The surface this binder covers is mostly β-strand, with glycines and alanines lying among larger hydrophobic side chains and loops around the edge. It belongs to cytidine deaminase from Methanospirillum lacunae. The starting design, a 67-residue minibinder, lays its second helix across these strands and runs an extended tail alongside them. Every structure and binding outcome here comes from prediction, and none has been measured.

Target sequence: MPDQVSIEAQNNSYCPYSHFKVGAALLTANGAVFTGANVENVIYGSSVTAAEVAVYKAVSEGEQTFSAIAVMSSGGDFAYPCGSDRQKISEFGLDTRVVVSNGSEMKVTTIRDLLPNSFGPTDLA

Starting binder: SAAEERRRRLRALFEAEGEEREQYFLAGVATLAELQAQGEATEADFALIPPDMRRRLRGLRRRVRRQ

Here is the predicted structure of the unmutated complex.
């Protein structure tokens, strides 16, 4: 049979414990977009989130300046990154935008607005 | 269905125009990633990605089935 060309995203998840599926998309300053999906571990604390996967993909390709991140969860409502993800993203700058959508509305905020009075690099000044 | 409603919303995100197009695109890509995590994404869903934006998406590749 003749070959067919198809488009495939390399963005699988592994969620056998919670069954809670999350997707993320990270936009870097160079205009590249990296995706992530959560990978669970039976050991609490060893799981990685969709946002972490997207960040680590970008960093592993040498991109460390982020413009925006979007996170989607199976709930179908506005999904903001969790507190630990906000902290991890903040390592690369507080002005990274957070894009959330419920499918009909889009809201944009920043990591700075989501981390009021948190510990960060400026606490060392 | 919920999946069909999400796909309708996905199409709207990718068809957005104007100065906020990039932000809508990013929301659309995150939606695709979540649909794929649920095992519900199809090639038709990925085909909705605007052609002029496809190069920006890392990890998206054309697959040719080998003979």
């Amino acid at each position: 049979m003749p070959d067919q060309v198809s488009i495939e995203a390399q963005n699988n998840s592994y969620c056998p414990y919670s069954h809670f599926k999350v997707g993320a998309a990270l936009l870097t300053a160079n205009g590249a977009v990296f995706t992530g999906a959560n990978v669970e571990n039976v050991i609490y604390g060893s799981s990685v989130t969709a946002a972490e996967v997207a960040v680590y993909k970008a960093v592993s390709e040498g991109e460390q300046t982020f413009s925006a991140i979007a996170v989607m969860s199976s709930g179908g409502d506005f999904a903001y990154p969790c507190g630990s993800d906000r902290q991890k993203i903040s390592e690369f700058g507080l002005d990274t935008r957070v894009v959330v959508s419920n499918g009909s509305e889009m809201k944009v905020t920043t990591i700075r607005d989501l981390l009021p009075n948190s510990f960060g690099p400026t606490d060392l000044a | 269905s919920a999946a069909e409603e999400r796909r309708r919303r996905l199409r709207a995100l990718f068809e957005a125009e104007g100065e906020e197009r990039e932000q809508y695109f990013l929301a659309g890509v995150a939606t695709l990633a979540e649909l794929q995590a649920q095992g519900e994404a199809t090639e038709a869903d990925f085909a909705l990605i605007p052609p002029d934006m496809r190069r920006r998406l890392r990890g998206l590749r054309r697959r040719v089935r080998r003979q």

Each step makes replacements in the running best, which is initially the starting binder.

## Step 1: L26→F/R56→E

Binder L26, in helix 2, nestles among target A25, L27, V33, A68, I69 and A70, while binder R56 hydrogen-bonds to the target backbone at G31 and V33. The pair of replacements is predicted to impair binding severely. No reliable complex emerges. Phenylalanine may crowd the pocket, but its effect cannot be separated from the charge reversal.

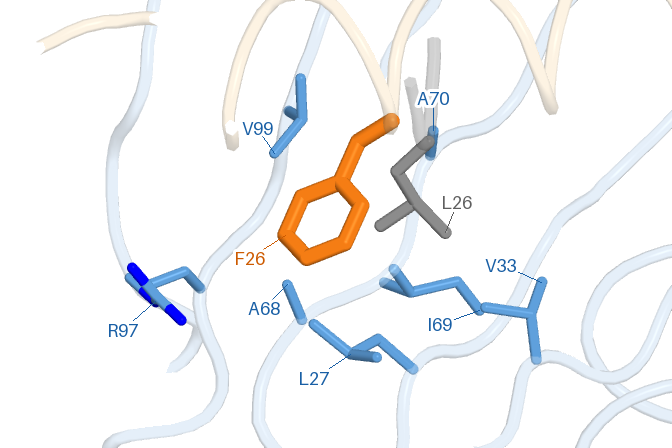
L26→F overlaid on the earlier pose near target L27, V33 and A70, with the old side chain gray, the new one orange and target residues blue. In every panel, a dashed line is a polar contact in that particular model; the discussion ignores those that don't recur across predictions.

## Step 2: L26→P

The same pocket leucine now changes alone, to proline. The calculation strongly disfavors this and cannot place the binder with confidence. Proline lacks a backbone NH, so it probably disturbs the helix as well as filling the pocket poorly.

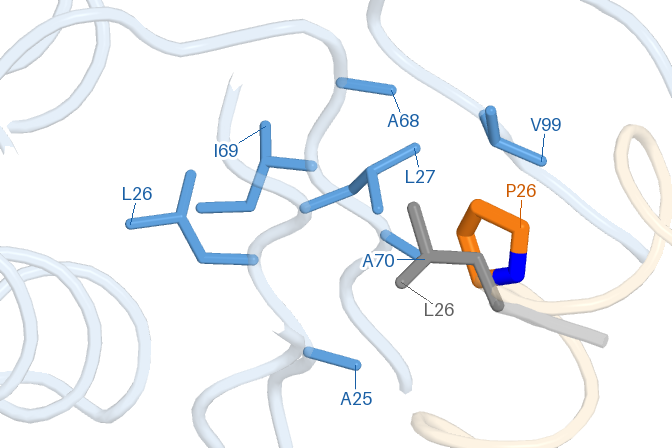
L26→P overlaid on the earlier pose near target A25, L27 and A68.

## Step 3: L57→Y

Binder L57, at the start of the tail, rests against target V33. Tyrosine is predicted to impair binding greatly. With no dependable pose to inspect, I can only infer that the larger, more polar ring fits badly.

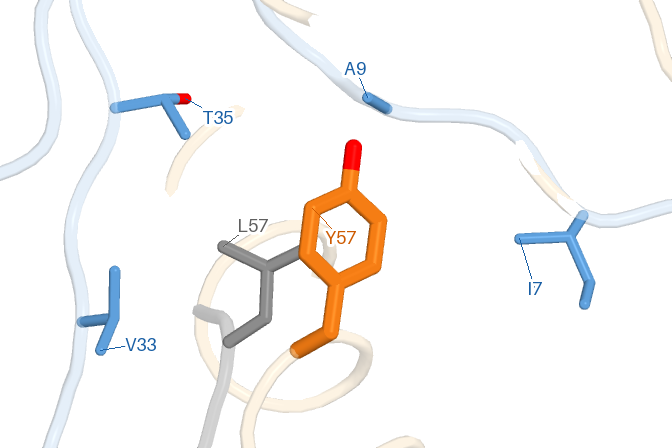
L57→Y overlaid on the earlier pose near target I7, V33 and T35.

## Step 4: E34→S

Binder E34, in helix 2, lies against target M72, S73 and S74. Serine is predicted to improve binding and joins the running best. It hydrogen-bonds to the target backbone at K21 and S74, although binder L26 and G59 lose some contacts. A short hydroxyl likely suits this close approach better than a long, charged side chain that is costly to strip of water.

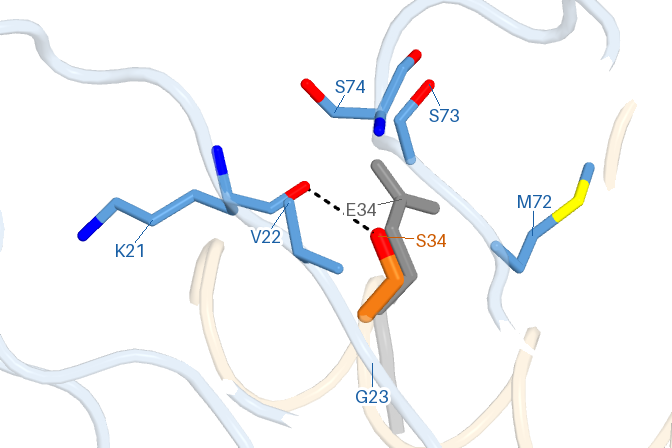
E34→S with target K21, M72 and S74.

## Step 5: A33→D

Binder A33 faces target G23 from helix 2. Aspartate is heavily disfavored by the calculation, and no convincing pose remains. Glycine lets the helix come very close to the strand, probably leaving neither room nor water for a carboxylate.

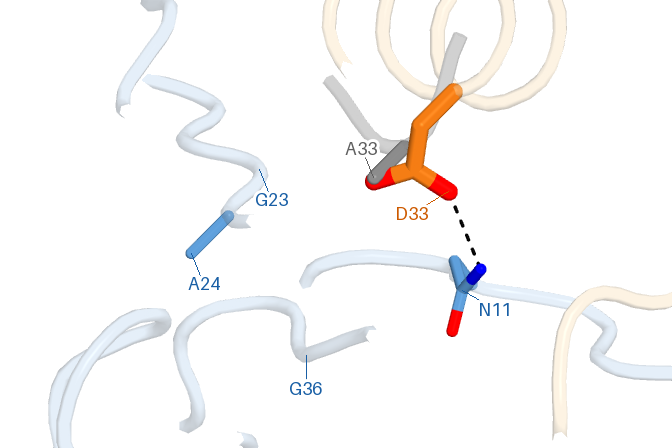
A33→D with target N11, G23 and A24.

## Step 6: R65→I

Near the tail's tip, binder R65 touches target Q4. Isoleucine leaves predicted binding about the same and is not kept. It only grazes target S6, suggesting that this position contributes little.

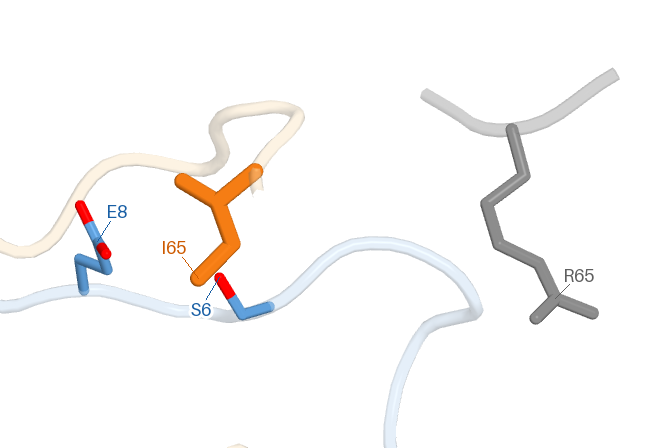
R65→I near target S6 and E8, with the old binder overlaid on the new pose.

## Step 7: R56→L

Binder R56, in helix 4, hydrogen-bonds to the backbone of target G31 and pairs its own backbone with target V33. The calculation is indifferent to leucine, so arginine stays. The G31 bond goes but the V33 pairing survives, which suggests that the main chain matters more here.

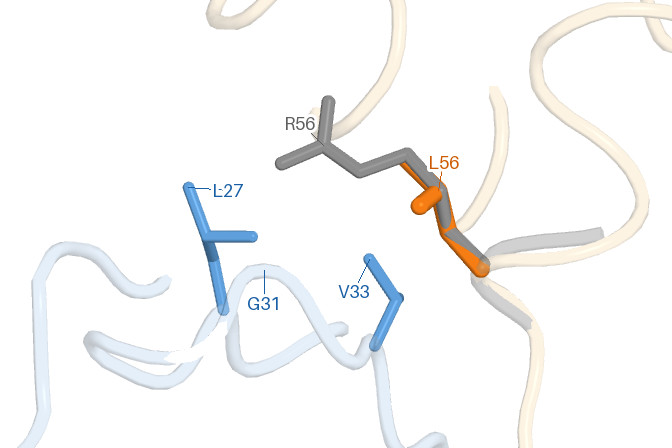
R56→L with target L27, G31 and V33.

## Step 8: Q38→K/R58→K

Binder Q38 touches target K21 and S74. Binder R58 lies on target A32 and F34, pairs backbones with V33 and forms a salt bridge with E61. Predicted binding is essentially unchanged, and neither lysine is adopted. Binder K38 adds a hydrogen bond to the target S74 backbone, while K58 keeps everything but the salt bridge. The effects may be small or may cancel.

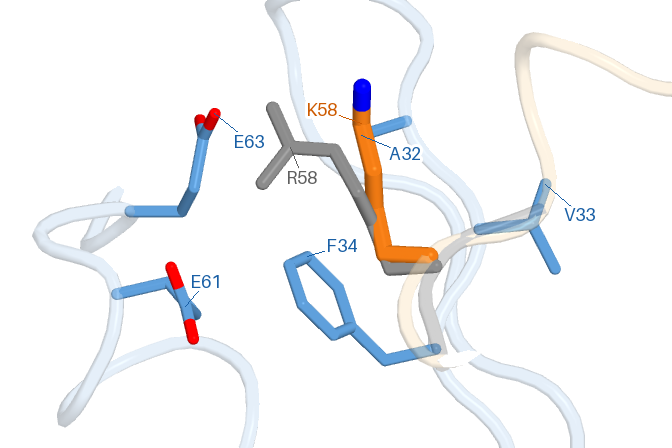
R58→K with target A32, F34 and E61.

## Step 9: Y24→Q

Binder Y24, early in helix 2, leans on target M106. Glutamine is predicted to impair binding. It still reaches M106, but a polar amide is probably a poorer partner for methionine than a broad aromatic ring.

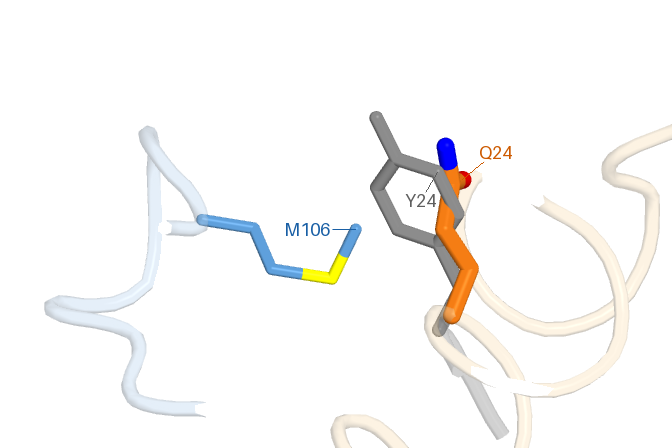
Y24→Q with target M106.

## Step 10: L26→Y

In the running best, binder L26 contacts target A25, L27, V33 and A68. Tyrosine is strongly disfavored by the calculation, which finds no trustworthy complex. Taken with the phenylalanine and proline variants, this points to a pocket suited to a medium-sized aliphatic residue on an intact helix.

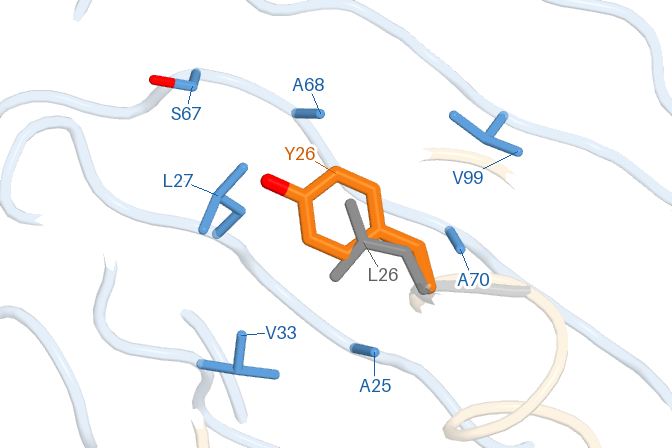
L26→Y overlaid on the earlier pose near target A25, L27, V33 and A68.

## Step 11: L57→Y

Binder L57, still against target V33, becomes tyrosine in the design that now carries S34. This is predicted to impair binding sharply, again without a credible pose. The serine evidently cannot offset what looks like a poor local fit.

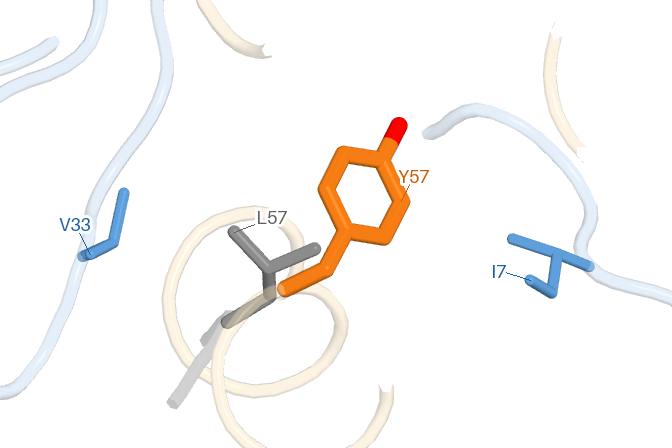
L57→Y overlaid on the earlier pose near target I7 and V33.

## Step 12: T31→Y

Binder T31, midway along helix 2, touches target M72. Tyrosine is predicted to improve binding greatly and is carried forward. It spans target M72 and S74, and the binder shifts position. Helix 1 now engages further: binder R9 reaches target G76 and hydrogen-bonds to the N102 backbone, while binder L13 meets target G103. The gain plausibly reflects both the ring's wider packing surface and this reseating.

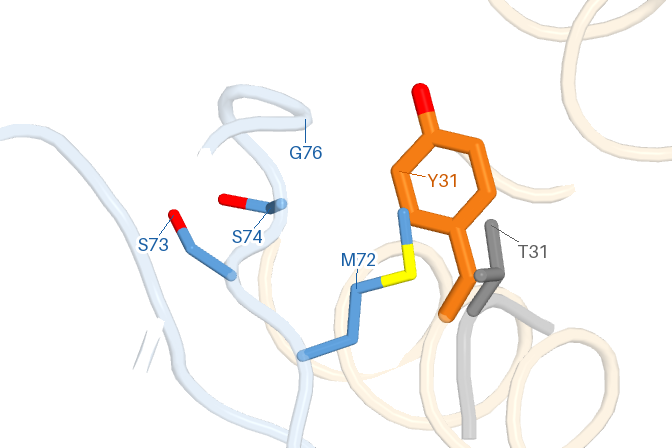
T31→Y with target M72, S74 and G76.

## Step 13: A37→W

Binder A37, late in helix 2, sits against target K21. The calculation strongly disfavors tryptophan. The ring reaches on to target A37, N38 and V39, but binder R9 and Q38 lose their hydrogen bonds to target N102 and K21, respectively. Its bulk probably disturbs the fit more than the added contacts repay.

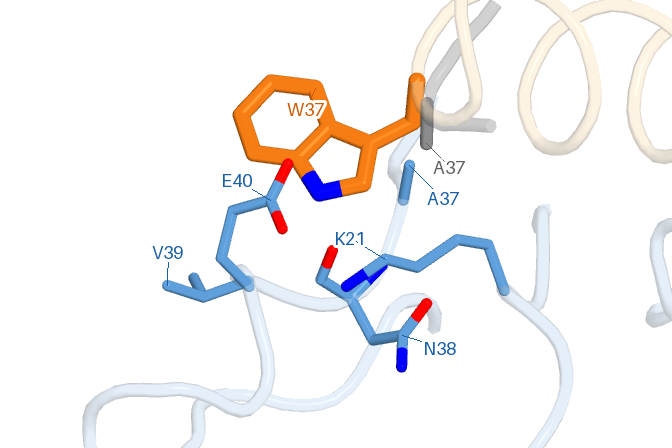
Binder A37→W with target K21, A37, N38 and V39.

## Step 14: A30→V

Binder A30 points from helix 2 at target A24, A70 and V71. Valine is predicted to impair binding by a wide margin. It contacts target A70 and V99 in a shifted pose, and the helix 1 contacts gained in step 12 disappear, though others form. Even a modest branch seems too much for this space.

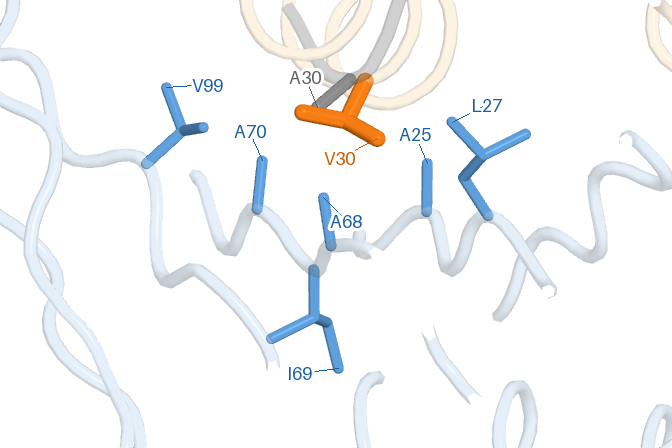
A30→V near target A70 and V99, with the old binder overlaid on the new pose.

## Step 15: A30→D

The same alanine, over target A24, A70 and V71, becomes aspartate. This is heavily disfavored by the calculation, with no well-defined complex. A charge buried against nonpolar strands likely compounds the problem of size.

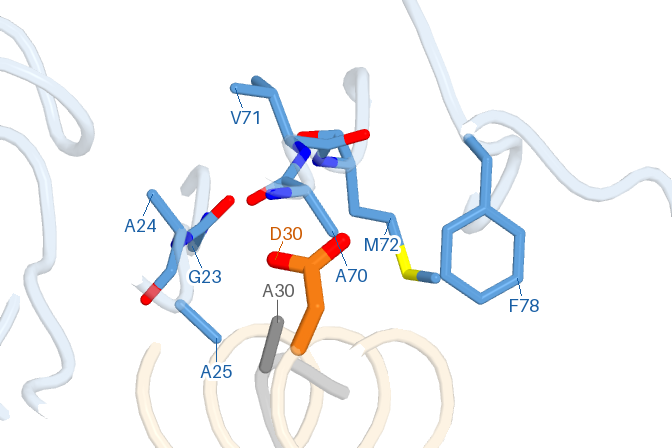
A30→D with target A24, A70 and V71.

## Step 16: A30→P

Proline now takes the place of binder A30 on that patch. It is predicted to impair binding severely. It touches more of the target, covering G23 to A25 and A70 to M72, yet binder R9, Q38 and L60 lose hydrogen bonds while G59 gains one. Strain in the helix probably outweighs the extra packing.

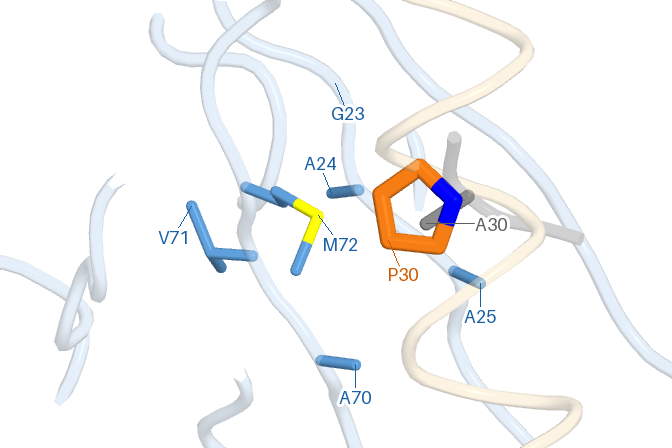
A30→P with target G23, A24, A70 and M72.

## Step 17: A12→S/Q23→L

Binder A12, in helix 1, just brushes target G103, and binder Q23, in helix 2, rests on target V99 and M106. The pair is favored by the calculation and enters the running best. Serine hydrogen-bonds to the G103 backbone, leucine extends its hydrophobic contact to target V108, and binder R58 gains a salt bridge with target E63. Binder L60 loses a bond to target T35. Either replacement, or both, could explain the gain.

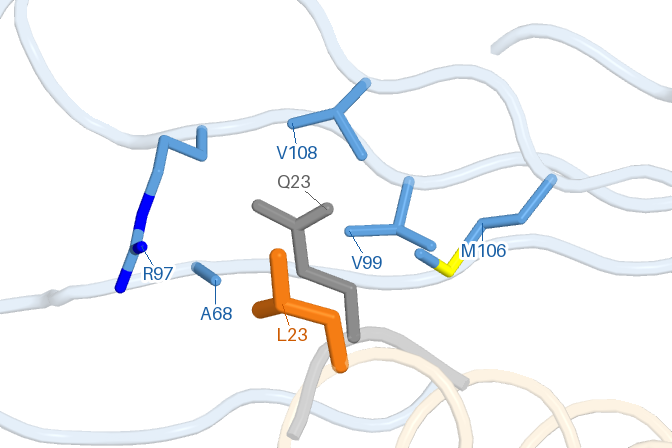
Q23→L with target V99, M106 and V108.

## Step 18: R58→M

Binder R58 now forms salt bridges with target E61 and E63, besides its contacts with target A32, V33 and F34. Methionine makes no appreciable difference to predicted binding and is not kept. Packing and backbone pairing persist without the salt bridges, so the charge appears dispensable.

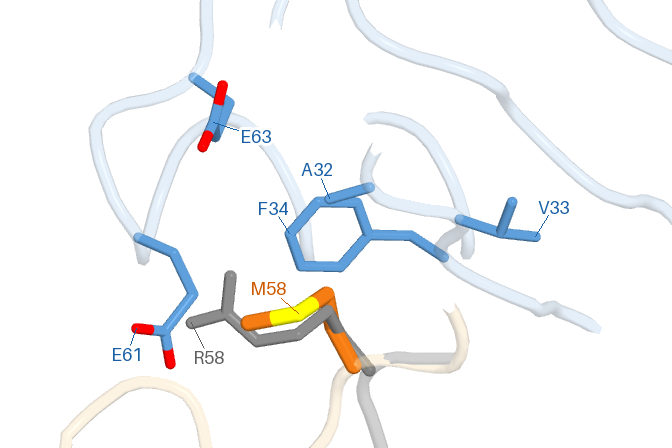
R58→M with target F34, E61 and E63.

## Step 19: R63→Q

Binder R63 began beside target S6 and E8 but has no consistent partner in the running best. Glutamine is neutral in the calculation, and arginine stays. The new residue finds no lasting contact either, as expected of a loosely held tail.

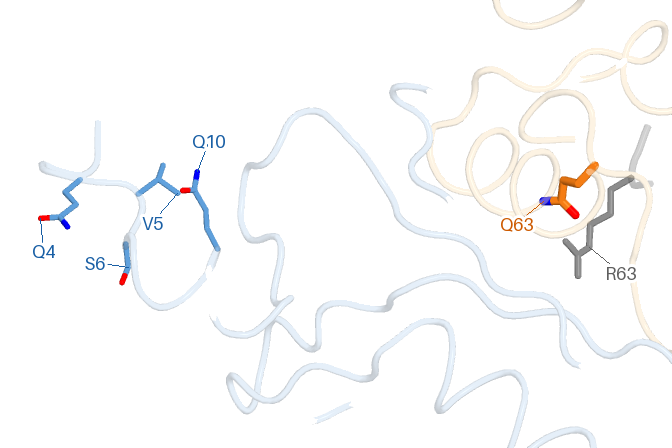
R63→Q with target Q4, V5 and S6.

## The resulting design and the target's preferences

The overall best is the design from step 17, carrying A12→S/Q23→L/T31→Y/E34→S. It is predicted to bind far better than the start, with a confidently modelled interface.

Final binder: SAAEERRRRLRSLFEAEGEERELYFLAGVAYLASLQAQGEATEADFALIPPDMRRRLRGLRRRVRRQ

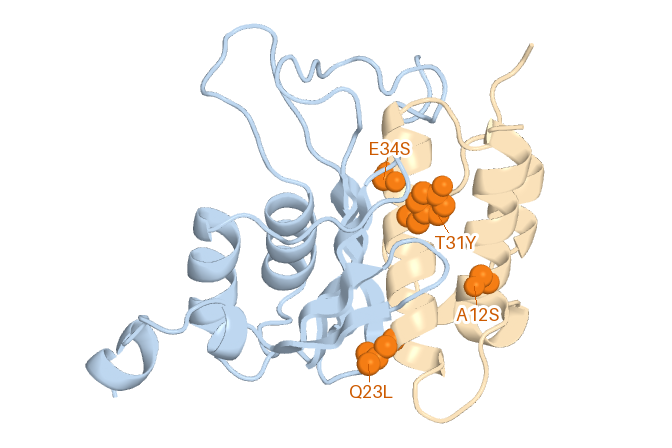
The final complex, with the target pale blue, the binder pale orange and the side chains changed from the start as orange spheres.

The predictions favor an unbroken helix lying close against the target's strands. On the binder, that means leucine at 26 in the hydrophobic pocket and alanine at 30, 33 and 37, where space appears tight. Aromatic rings are favored beside the target's methionines, with binder Y24 on M106 and binder Y31 on M72. Serine at binder position 34 suits the nearby loop backbone, and serine at 12 with leucine at 23 is favored as a pair.

Binder positions 56 to 58 run along the strand around target V33. Here the predictions prefer leucine to tyrosine at 57, while either flanking arginine can give way to a nonpolar residue that preserves the backbone pairing. The replacements at 63 and 65 matter little. What the predictions say to avoid is proline within helix 2, aspartate at 30 or 33, an aromatic ring at 26, and added bulk at 30 or 37, even when the new residue touches more of the target.